# An antibody Fv against an ADF-H domain protein from Zingiberales

## The starting design

The starting design is an antibody Fv of 223 residues, set against a surface of helices and loops on an ADF-H domain-containing protein from Zingiberales. Every structure and outcome described here comes from a predictive model, and no binding has been measured.

Target sequence: MAFLRSSSNASSGMGVAEDCRDIFLELQRKKTHRYVIFKIDEKQKQVIVEKTGGATESYDDFLASLPENDCRYAVYDFDFVTEENCQKSKIFFIAWSPSISRIRAKMLYATSKDRFRREMDGVHYEIQATDPSEVDLEILRDRAH

Starting design: VH: QVQLQESGPGLVKPSETLSLTCTVSGFVGKGSSSHWVRQAPGKGLEWLGVIDDDEETNYNTPFTSRLTISVDTSKNQFSLKLSSVTAADTAVYYCARNYIMALAHWGQGTLVTVSS VL: EIVLTQSPDFQSVTPKEKVTITCRASQSVKKNLHWYQQKPDQSPKLLIKHATKLDSGIPSRFSGSGSGTDFTLTINSLEAEDAATYYCQQMDKLPFTFGQGTKLEIK

Predicted starting complex, target first:
Amino acid sequence: MAFLRSSSNASSGMGVAEDCRDIFLELQRKKTHRYVIFKIDEKQKQVIVEKTGGATESYDDFLASLPENDCRYAVYDFDFVTEENCQKSKIFFIAWSPSISRIRAKMLYATSKDRFRREMDGVHYEIQATDPSEVDLEILRDRAH
Amino acid sequence: QVQLQESGPGLVKPSETLSLTCTVSGFVGKGSSSHWVRQAPGKGLEWLGVIDDDEETNYNTPFTSRLTISVDTSKNQFSLKLSSVTAADTAVYYCARNYIMALAHWGQGTLVTVSS
Amino acid sequence: EIVLTQSPDFQSVTPKEKVTITCRASQSVKKNLHWYQQKPDQSPKLLIKHATKLDSGIPSRFSGSGSGTDFTLTINSLEAEDAATYYCQQMDKLPFTFGQGTKLEIK
Repeated sequence: MAFLRSSSNASSGMGVAEDCRDIFLELQRKKTHRYVIFKIDEKQKQVIVEKTGGATESYDDFLASLPENDCRYAVYDFDFVTEENCQKSKIFFIAWSPSISRIRAKMLYATSKDRFRREMDGVHYEIQATDPSEVDLEILRDRAH
Repeated sequence: QVQLQESGPGLVKPSETLSLTCTVSGFVGKGSSSHWVRQAPGKGLEWLGVIDDDEETNYNTPFTSRLTISVDTSKNQFSLKLSSVTAADTAVYYCARNYIMALAHWGQGTLVTVSS
Repeated sequence: EIVLTQSPDFQSVTPKEKVTITCRASQSVKKNLHWYQQKPDQSPKLLIKHATKLDSGIPSRFSGSGSGTDFTLTINSLEAEDAATYYCQQMDKLPFTFGQGTKLEIK
């Protein structure tokens, strides 16, 4: 638990498990993950990695991994080809907060977000979403161009 | 392919408890939830309630005192119990599961008749 | 609780006609509105999710539009197999609710 000290200054008091940053760096630098889903573990008072997804998974597979009644954080590596045939990558941070989530969960994730985002150095865009239509693939595409 | 099948008694006496089980087969994405919906003969669809993988439940308002939804993950089943039934509870009962917050997977339905 | 009101309750239609069904929510459900088709003696089938997105395998003659409180399901060239009852459903706020249904029959 020595690595929780770097996160103890968060406004909510939530720490960040060390593998969160390691897995994000794998997504960012090694492109081994298409997306990562993070969850707050209230018992350990820290954000943890819940799931990773590979490049063979569809965007719908990513959306299907977000719970309908609970909050999550996620990062998604959006790859695309520009009009000039250049391959580009944009990393989206997604704050998932469905309308039917418990109020305590919504508040906890809202107050923990900025601290967690600081561990995710290199995110290009942030989306706050309460349902799948607010994080549709076309929204990512429009922002990345 | 996700497949759902309702099972249980087709006839229940008034004042007793209606009990149904839905057996789920196939792969379902993470974050999926399990729902019960019913349809009285000649009537529309009525959402009854939901249970998620963490066993958190939410019930439609008229049923909060009579309805229990439970899950048995070891058997890939979830269940409905509706207590103190009357003839008004005669309906086809459907189990359903969500996919990306829409009810994409439905069982074939089972008619439950409440009669003496 | 959010009430969904569909119009019309019933419509007798000629094949190849364009059919429009509306769903009005008593308060905003954003785009968290889904459309289902139910043929006689069958289970409901998801047609349109999130107001505008066709579910996999649904014919392109079906389309959905709307956001907030007013939603429309359109069948651009009705086929005989489209005779069914159509329901809208919101999944934005608990309890989840269905519209009362719209029955389409072929003349």

Residues are numbered sequentially along each chain, not by an antibody convention.

The heavy-chain CDR-H3 loop supplies much of the nonpolar contact. Its Tyr99 rests on target Ala64, its Ile100 fits among target Asp60, Leu63, Ala64 and Pro132, and its Met101 lies against target Glu68, Trp96 and Pro132. Heavy-chain Ser33 and Asn98 hydrogen-bond to Glu68, which belongs to a target loop. From CDR-H2, heavy-chain Asp52 hydrogen-bonds to target Asn69, and heavy-chain Glu56 forms a salt bridge with target Arg102.

The light chain covers the acidic stretch from target Thr130 to Asp136. Light-chain Lys30 and Lys53 pair with target Asp131 and Asp136, respectively, while light-chain Asn32, His50 and Lys31 lie along target Asp131, Pro132 and Ser133. Light-chain Asp92 sits near the like charge of target Asp131, and light-chain Leu94 and Phe96 meet the target's own Ile100.

Each step is compared with the reference, meaning the best design up to that point. At first this is the starting design.

## Step 1: heavy-chain Tyr99Gln

Heavy-chain Tyr99Gln, in CDR-H3, gives a far poorer predicted binder. The tyrosine lies against Ala64 on a target helix, whereas the glutamine variant cannot be placed on the target with confidence. An aromatic ring offers a broad face to an alanine methyl group, and a flexible amide is probably a poor substitute. Tyr99 stays in the heavy chain.

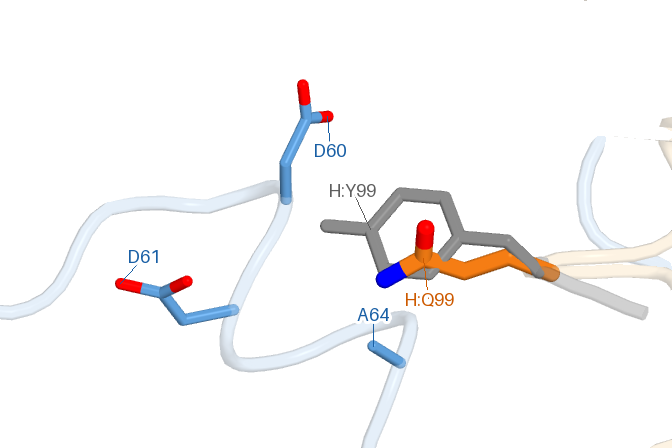
Heavy-chain Tyr99Gln, with the old side chain in gray, the new one in orange, and target Asp60, Asp61 and Ala64 in blue. The close-ups each come from a single predicted structure, whose polar contacts are dashed; a bond that most other predictions lack is treated as absent in the text.

## Step 2: heavy-chain Ile100Val

At the next CDR-H3 position, heavy-chain Ile100Val is expected to reduce affinity sharply. Isoleucine spans two parts of the target, touching Asp60, Leu63 and Ala64 in one helix and Pro132 in another. With valine, no reliable arrangement of the complex emerges. Valine keeps the branched, nonpolar character but is one carbon smaller, which suggests that this site needs the full reach of isoleucine. The reference is unchanged.

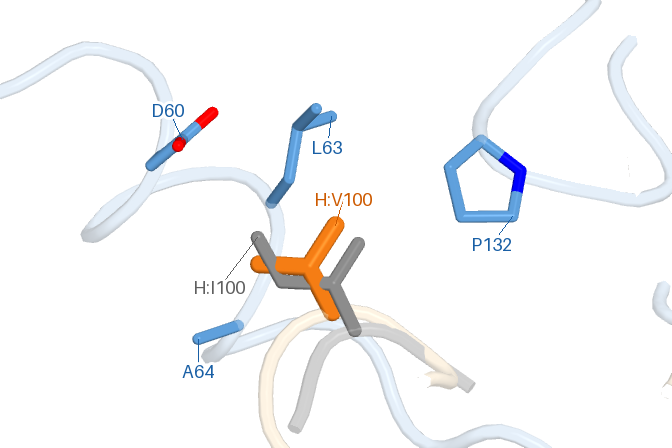
Heavy-chain Ile100Val with target Asp60, Leu63, Ala64 and Pro132.

## Step 3: light-chain Lys30Gly

With light-chain Lys30Gly in CDR-L1, the Fv is expected to be a much weaker binder. The lysine hydrogen-bonds to target Thr130 and forms a salt bridge with target Asp131. How the glycine variant sits is uncertain. Losing a positive hydrogen-bond donor beside an acidic surface is a likely cause, and glycine may also loosen the loop. The lysine is retained.

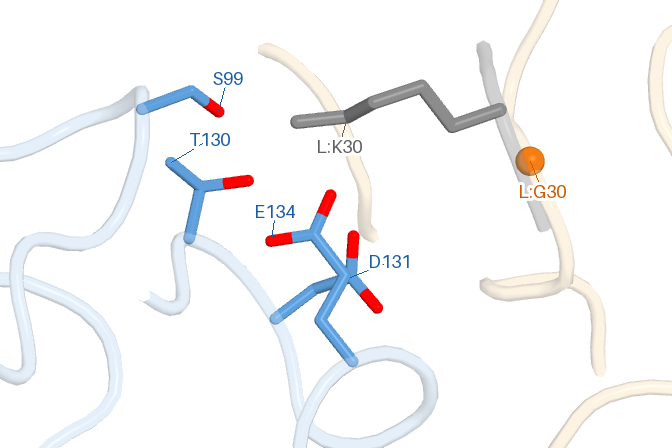
Light-chain Lys30Gly with target Ser99, Thr130, Asp131 and Glu134.

## Step 4: heavy-chain Gly31Tyr

Heavy-chain Gly31Tyr, in CDR-H1, gives a better predicted binder. Glycine only grazes target Ala64 and the loop from Leu66 to Glu68. Tyrosine lies against target Glu50, Ser65, Leu66 and Pro67, and hydrogen-bonds to Glu50 and Arg72. The gain plausibly draws on both parts of the side chain: a ring to cover the surface, and a hydroxyl that can donate to a carboxylate and accept from an arginine. This variant becomes the reference.

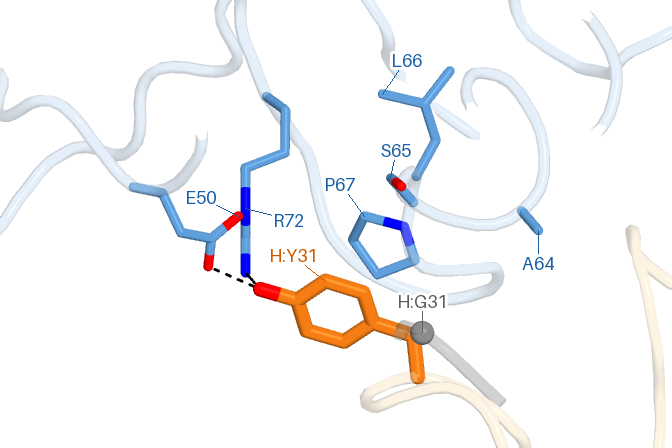
Heavy-chain Gly31Tyr with target Glu50, Ala64, Ser65, Leu66, Pro67 and Arg72.

## Step 5: heavy-chain Asp53Tyr

In CDR-H2, heavy-chain Asp53Tyr is expected to enhance affinity. The aspartate has no consistent partner, while tyrosine reaches target Pro67 and hydrogen-bonds to target Asp70. Aromatic rings pair well with proline, and removing a negative charge near this acidic loop may also help.

Other contacts shift as well. Heavy-chain Asp54 gains a hydrogen bond to target Asn69, and light-chain Lys30 a salt bridge with target Glu134, while heavy-chain Asp52 now lies close to the like charge of target Glu68. The change is carried forward.

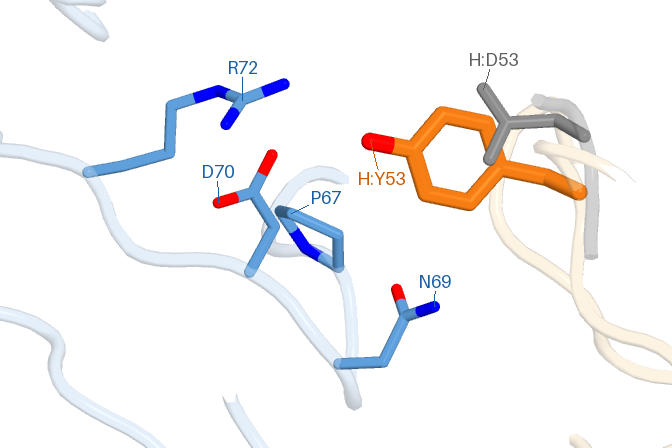
Heavy-chain Asp53Tyr with target Pro67, Asn69, Asp70 and Arg72.

## Step 6: heavy-chain Asp52Met

The variant with heavy-chain Asp52Met, also in CDR-H2, is expected to be a stronger binder. Aspartate touches and hydrogen-bonds to target Asn69, but holds its carboxylate near that of target Glu68. Methionine lies against both residues and carries no charge. The hydrogen bond is lost, as is the salt bridge from heavy-chain Glu56 to target Arg102, so relief of repulsion and added packing appear to outweigh those polar contacts. The methionine joins the reference.

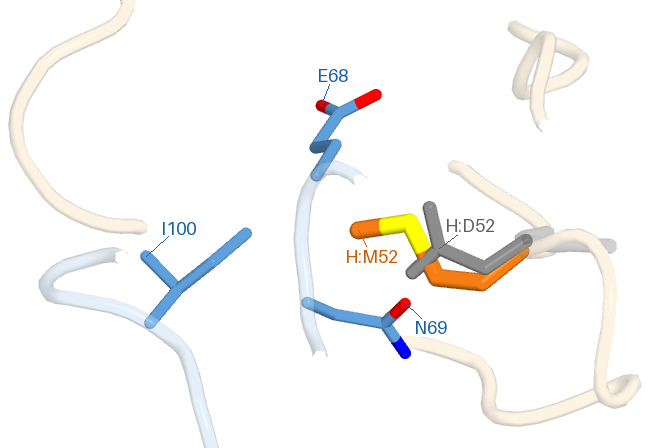
Heavy-chain Asp52Met with target Glu68, Asn69 and Ile100.

## Step 7: light-chain Leu94Tyr

Light-chain Leu94Tyr, in CDR-L3, leaves predicted affinity about the same. Leucine rests against target Ile100, and tyrosine does likewise without finding a target partner for its hydroxyl. The larger side chain seems to be accommodated without adding anything useful. The reference keeps leucine.

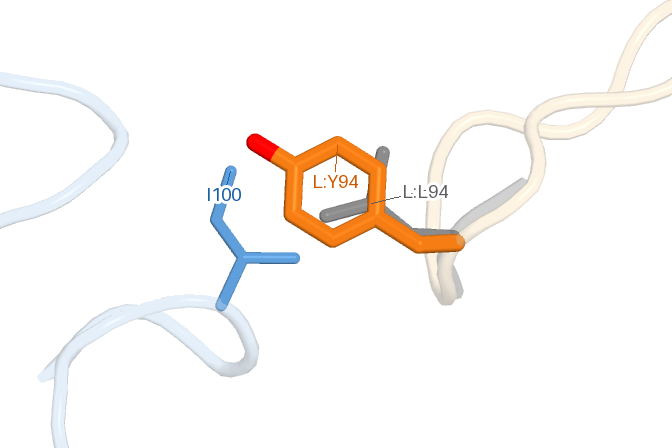
Light-chain Leu94Tyr beside target Ile100.

## Step 8: light-chain Leu94Ile

At the same position, light-chain Leu94Ile yields neither a better nor a poorer predicted binder. Isoleucine also preserves the contact with target Ile100. The similar showing of leucine, tyrosine and isoleucine suggests that this contact is tolerant of shape when the side chain offers nonpolar surface. Leucine again stays.

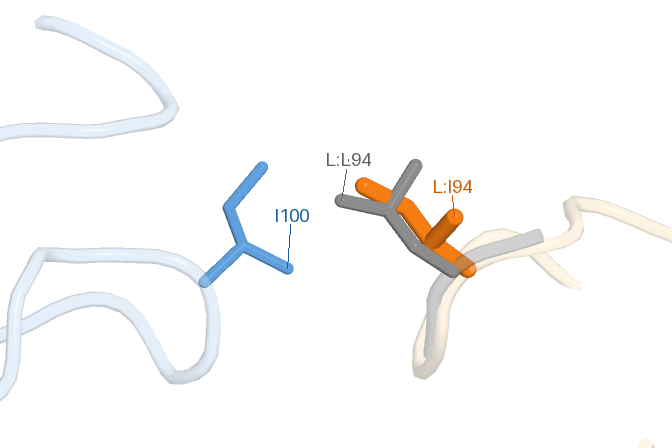
Light-chain Leu94Ile beside target Ile100.

## Step 9: heavy-chain Met101Phe

Heavy-chain Met101Phe, in CDR-H3, is expected to have little effect on affinity. Phenylalanine keeps the methionine's contacts with target Glu68, Trp96 and Pro132 and also touches Asp131. The salt bridge between heavy-chain Glu56 and target Arg102 returns. These additions bring no evident benefit, for reasons the contacts do not reveal. Either large nonpolar residue seems to serve, and methionine remains.

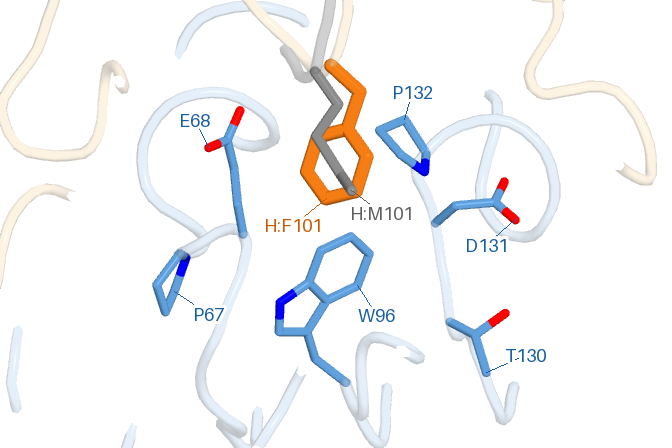
Heavy-chain Met101Phe with target Pro67, Glu68, Trp96, Thr130, Asp131 and Pro132.

## Step 10: heavy-chain Ser33Arg

Heavy-chain Ser33Arg, in CDR-H1, makes the Fv a far poorer predicted binder. Serine hydrogen-bonds to target Glu68, whereas arginine presses against that residue and forms a salt bridge with it. Glu68 also gains a backbone hydrogen bond with heavy-chain Met101 and loses its contact with heavy-chain Met52.

These contacts alone do not explain so large a loss. One possibility is that arginine crowds a glutamate already surrounded by heavy-chain residues, at a cost that the charge pairing cannot repay. The serine is kept.

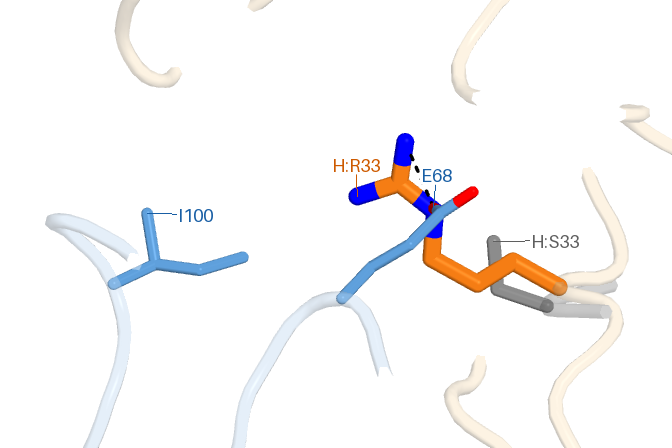
Heavy-chain Ser33Arg with target Glu68 and Ile100.

## Step 11: heavy-chain Tyr99Glu

In CDR-H3, heavy-chain Tyr99Glu is expected to reduce affinity. The ring's contact with target Ala64 disappears, and glutamate finds no lasting partner, although heavy-chain Glu56 regains its salt bridge with target Arg102. As with glutamine, loss of the aromatic surface is the simplest explanation. A negative charge may also be unwelcome near target Asp60 and Asp61. The reference retains tyrosine.

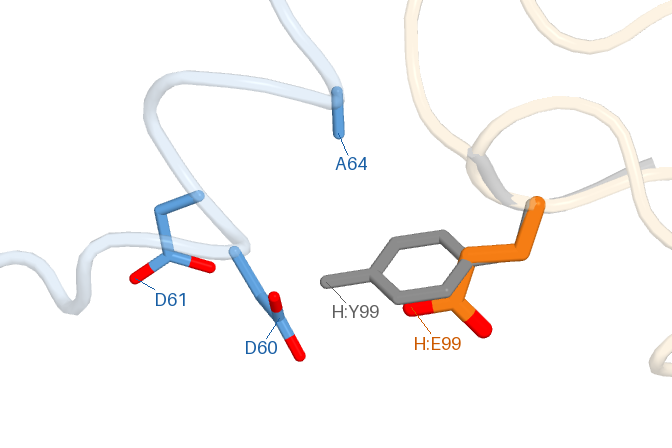
Heavy-chain Tyr99Glu with target Asp60, Asp61 and Ala64.

## Step 12: heavy-chain Ile100Thr

With heavy-chain Ile100Thr, the design is expected to be a weaker binder. Threonine still touches target Asp60 and Ala64 but no longer reaches Leu63 or Pro132. The neighboring heavy-chain Tyr99 gains contact with target Asp60 and hydrogen bonding to target Asp61, including its backbone, yet this does not make up the loss. Together with the valine result, this points to a need for enough nonpolar bulk to bridge the target helices. Isoleucine stays.

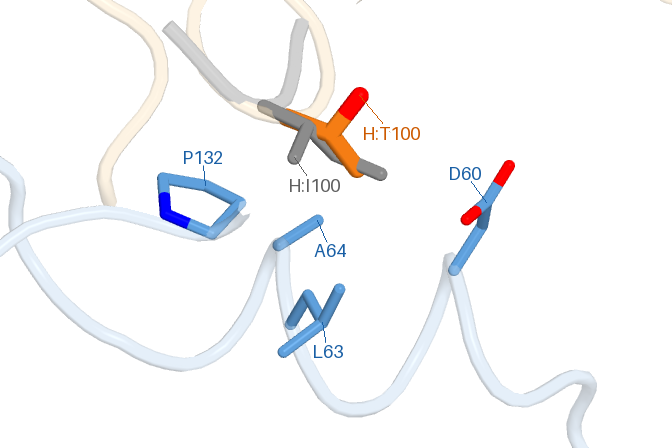
Heavy-chain Ile100Thr with target Asp60, Leu63, Ala64 and Pro132.

## Step 13: heavy-chain Asn98Thr

Heavy-chain Asn98Thr, in CDR-H3, produces a better predicted binder. Both side chains hydrogen-bond to target Glu68, but threonine also fits closely against it. Elsewhere, heavy-chain Glu56 recovers its salt bridge with target Arg102, while heavy-chain Met52 and Tyr53 lose their contacts with target Glu68 and Pro67, respectively. A compact hydroxyl donor may suit the space around the glutamate better than an amide, though the accompanying shifts leave the cause uncertain. The threonine is carried forward.

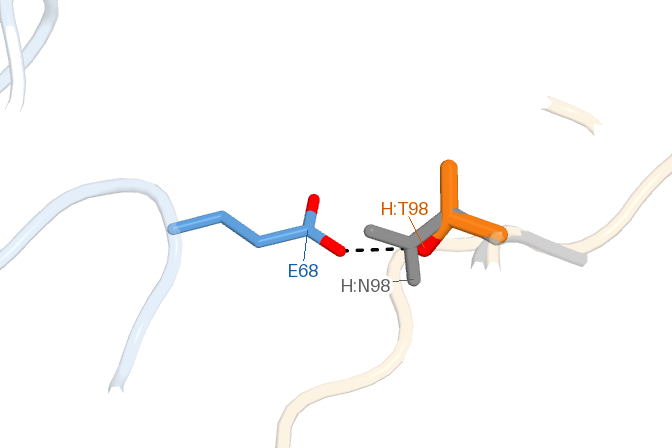
Heavy-chain Asn98Thr beside target Glu68.

## Step 14: heavy-chain Lys30Arg

Heavy-chain Lys30Arg, in CDR-H1, leaves expected affinity essentially unchanged. Lysine only brushes target Glu50, whereas arginine forms a salt bridge with it. The attraction may be offset by the cost of ordering a long side chain and stripping water from the charges. The reference keeps lysine.

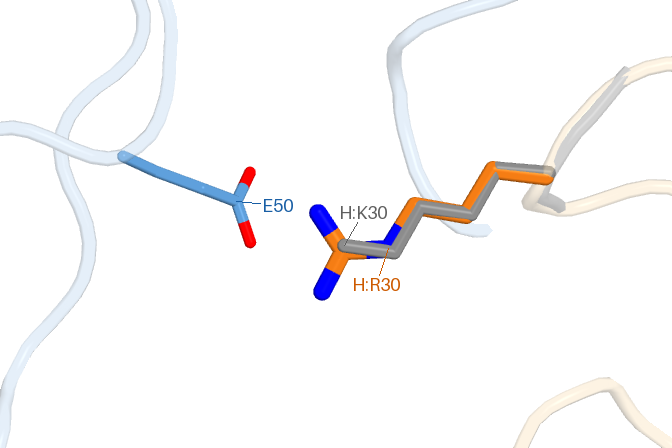
Heavy-chain Lys30Arg beside target Glu50.

## Step 15: light-chain Asp92Glu

Light-chain Asp92Glu, in CDR-L3, gives a predicted binder on a par with the reference. Aspartate makes only glancing contact with target Ser99 and Ile100. The longer glutamate hydrogen-bonds to Ser99 but also brings its charge close to target Asp131, and the two effects may cancel. The change is not carried forward.

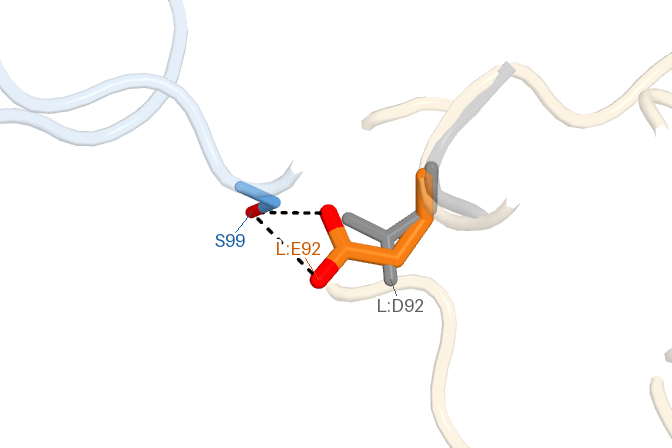
Light-chain Asp92Glu beside target Ser99.

## The final design

The best design of the series combines heavy-chain Gly31Tyr, Asp52Met, Asp53Tyr and Asn98Thr with the original light chain. It is expected to be a much stronger binder than the starting design, and its interface is predicted with confidence.

Final design: VH: QVQLQESGPGLVKPSETLSLTCTVSGFVGKYSSSHWVRQAPGKGLEWLGVIMYDEETNYNTPFTSRLTISVDTSKNQFSLKLSSVTAADTAVYYCARTYIMALAHWGQGTLVTVSS VL: EIVLTQSPDFQSVTPKEKVTITCRASQSVKKNLHWYQQKPDQSPKLLIKHATKLDSGIPSRFSGSGSGTDFTLTINSLEAEDAATYYCQQMDKLPFTFGQGTKLEIK

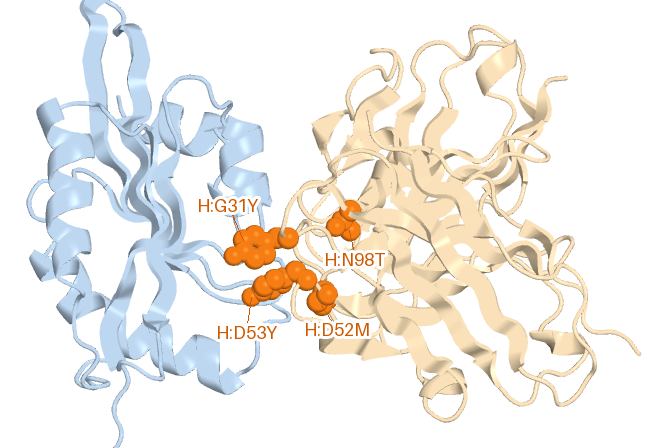
The final complex, with the target in pale blue, the binder in pale orange and the side chains that differ from the start as orange spheres.

## What this target wants from a binder

The predictions favor substantial nonpolar side chains in CDR-H3. Heavy-chain Tyr99 covers target Ala64, heavy-chain Ile100 bridges target Leu63 and Pro132, and either methionine or phenylalanine at heavy-chain position 101 meets target Trp96.

Around the target loop from Leu66 to Asp70, they favor uncharged residues at the positions tested. Tyrosines at heavy-chain positions 31 and 53 supply hydrogen bonds, the first to target Glu50 and Arg72 and the second to target Asp70. Methionine is preferred to aspartate at heavy-chain position 52. Target Glu68 is best served by the small hydroxyl-bearing side chains of heavy-chain Ser33 and Thr98.

On the light chain, the predictions favor keeping Lys30, which hydrogen-bonds to target Ser99 and Thr130 in the final model. Light-chain Lys53 still pairs with target Asp136, though its contribution is untested. Light-chain positions 92 and 94 and heavy-chain position 30 tolerate the alternatives tried.

The changes to avoid are those that remove the ring at heavy-chain position 99, shorten heavy-chain Ile100, strip the side chain from light-chain Lys30 or put arginine at heavy-chain position 33. In these models, an added salt bridge or hydrogen bond is not enough by itself to raise predicted affinity, and its value appears to depend on how well the whole side chain fits.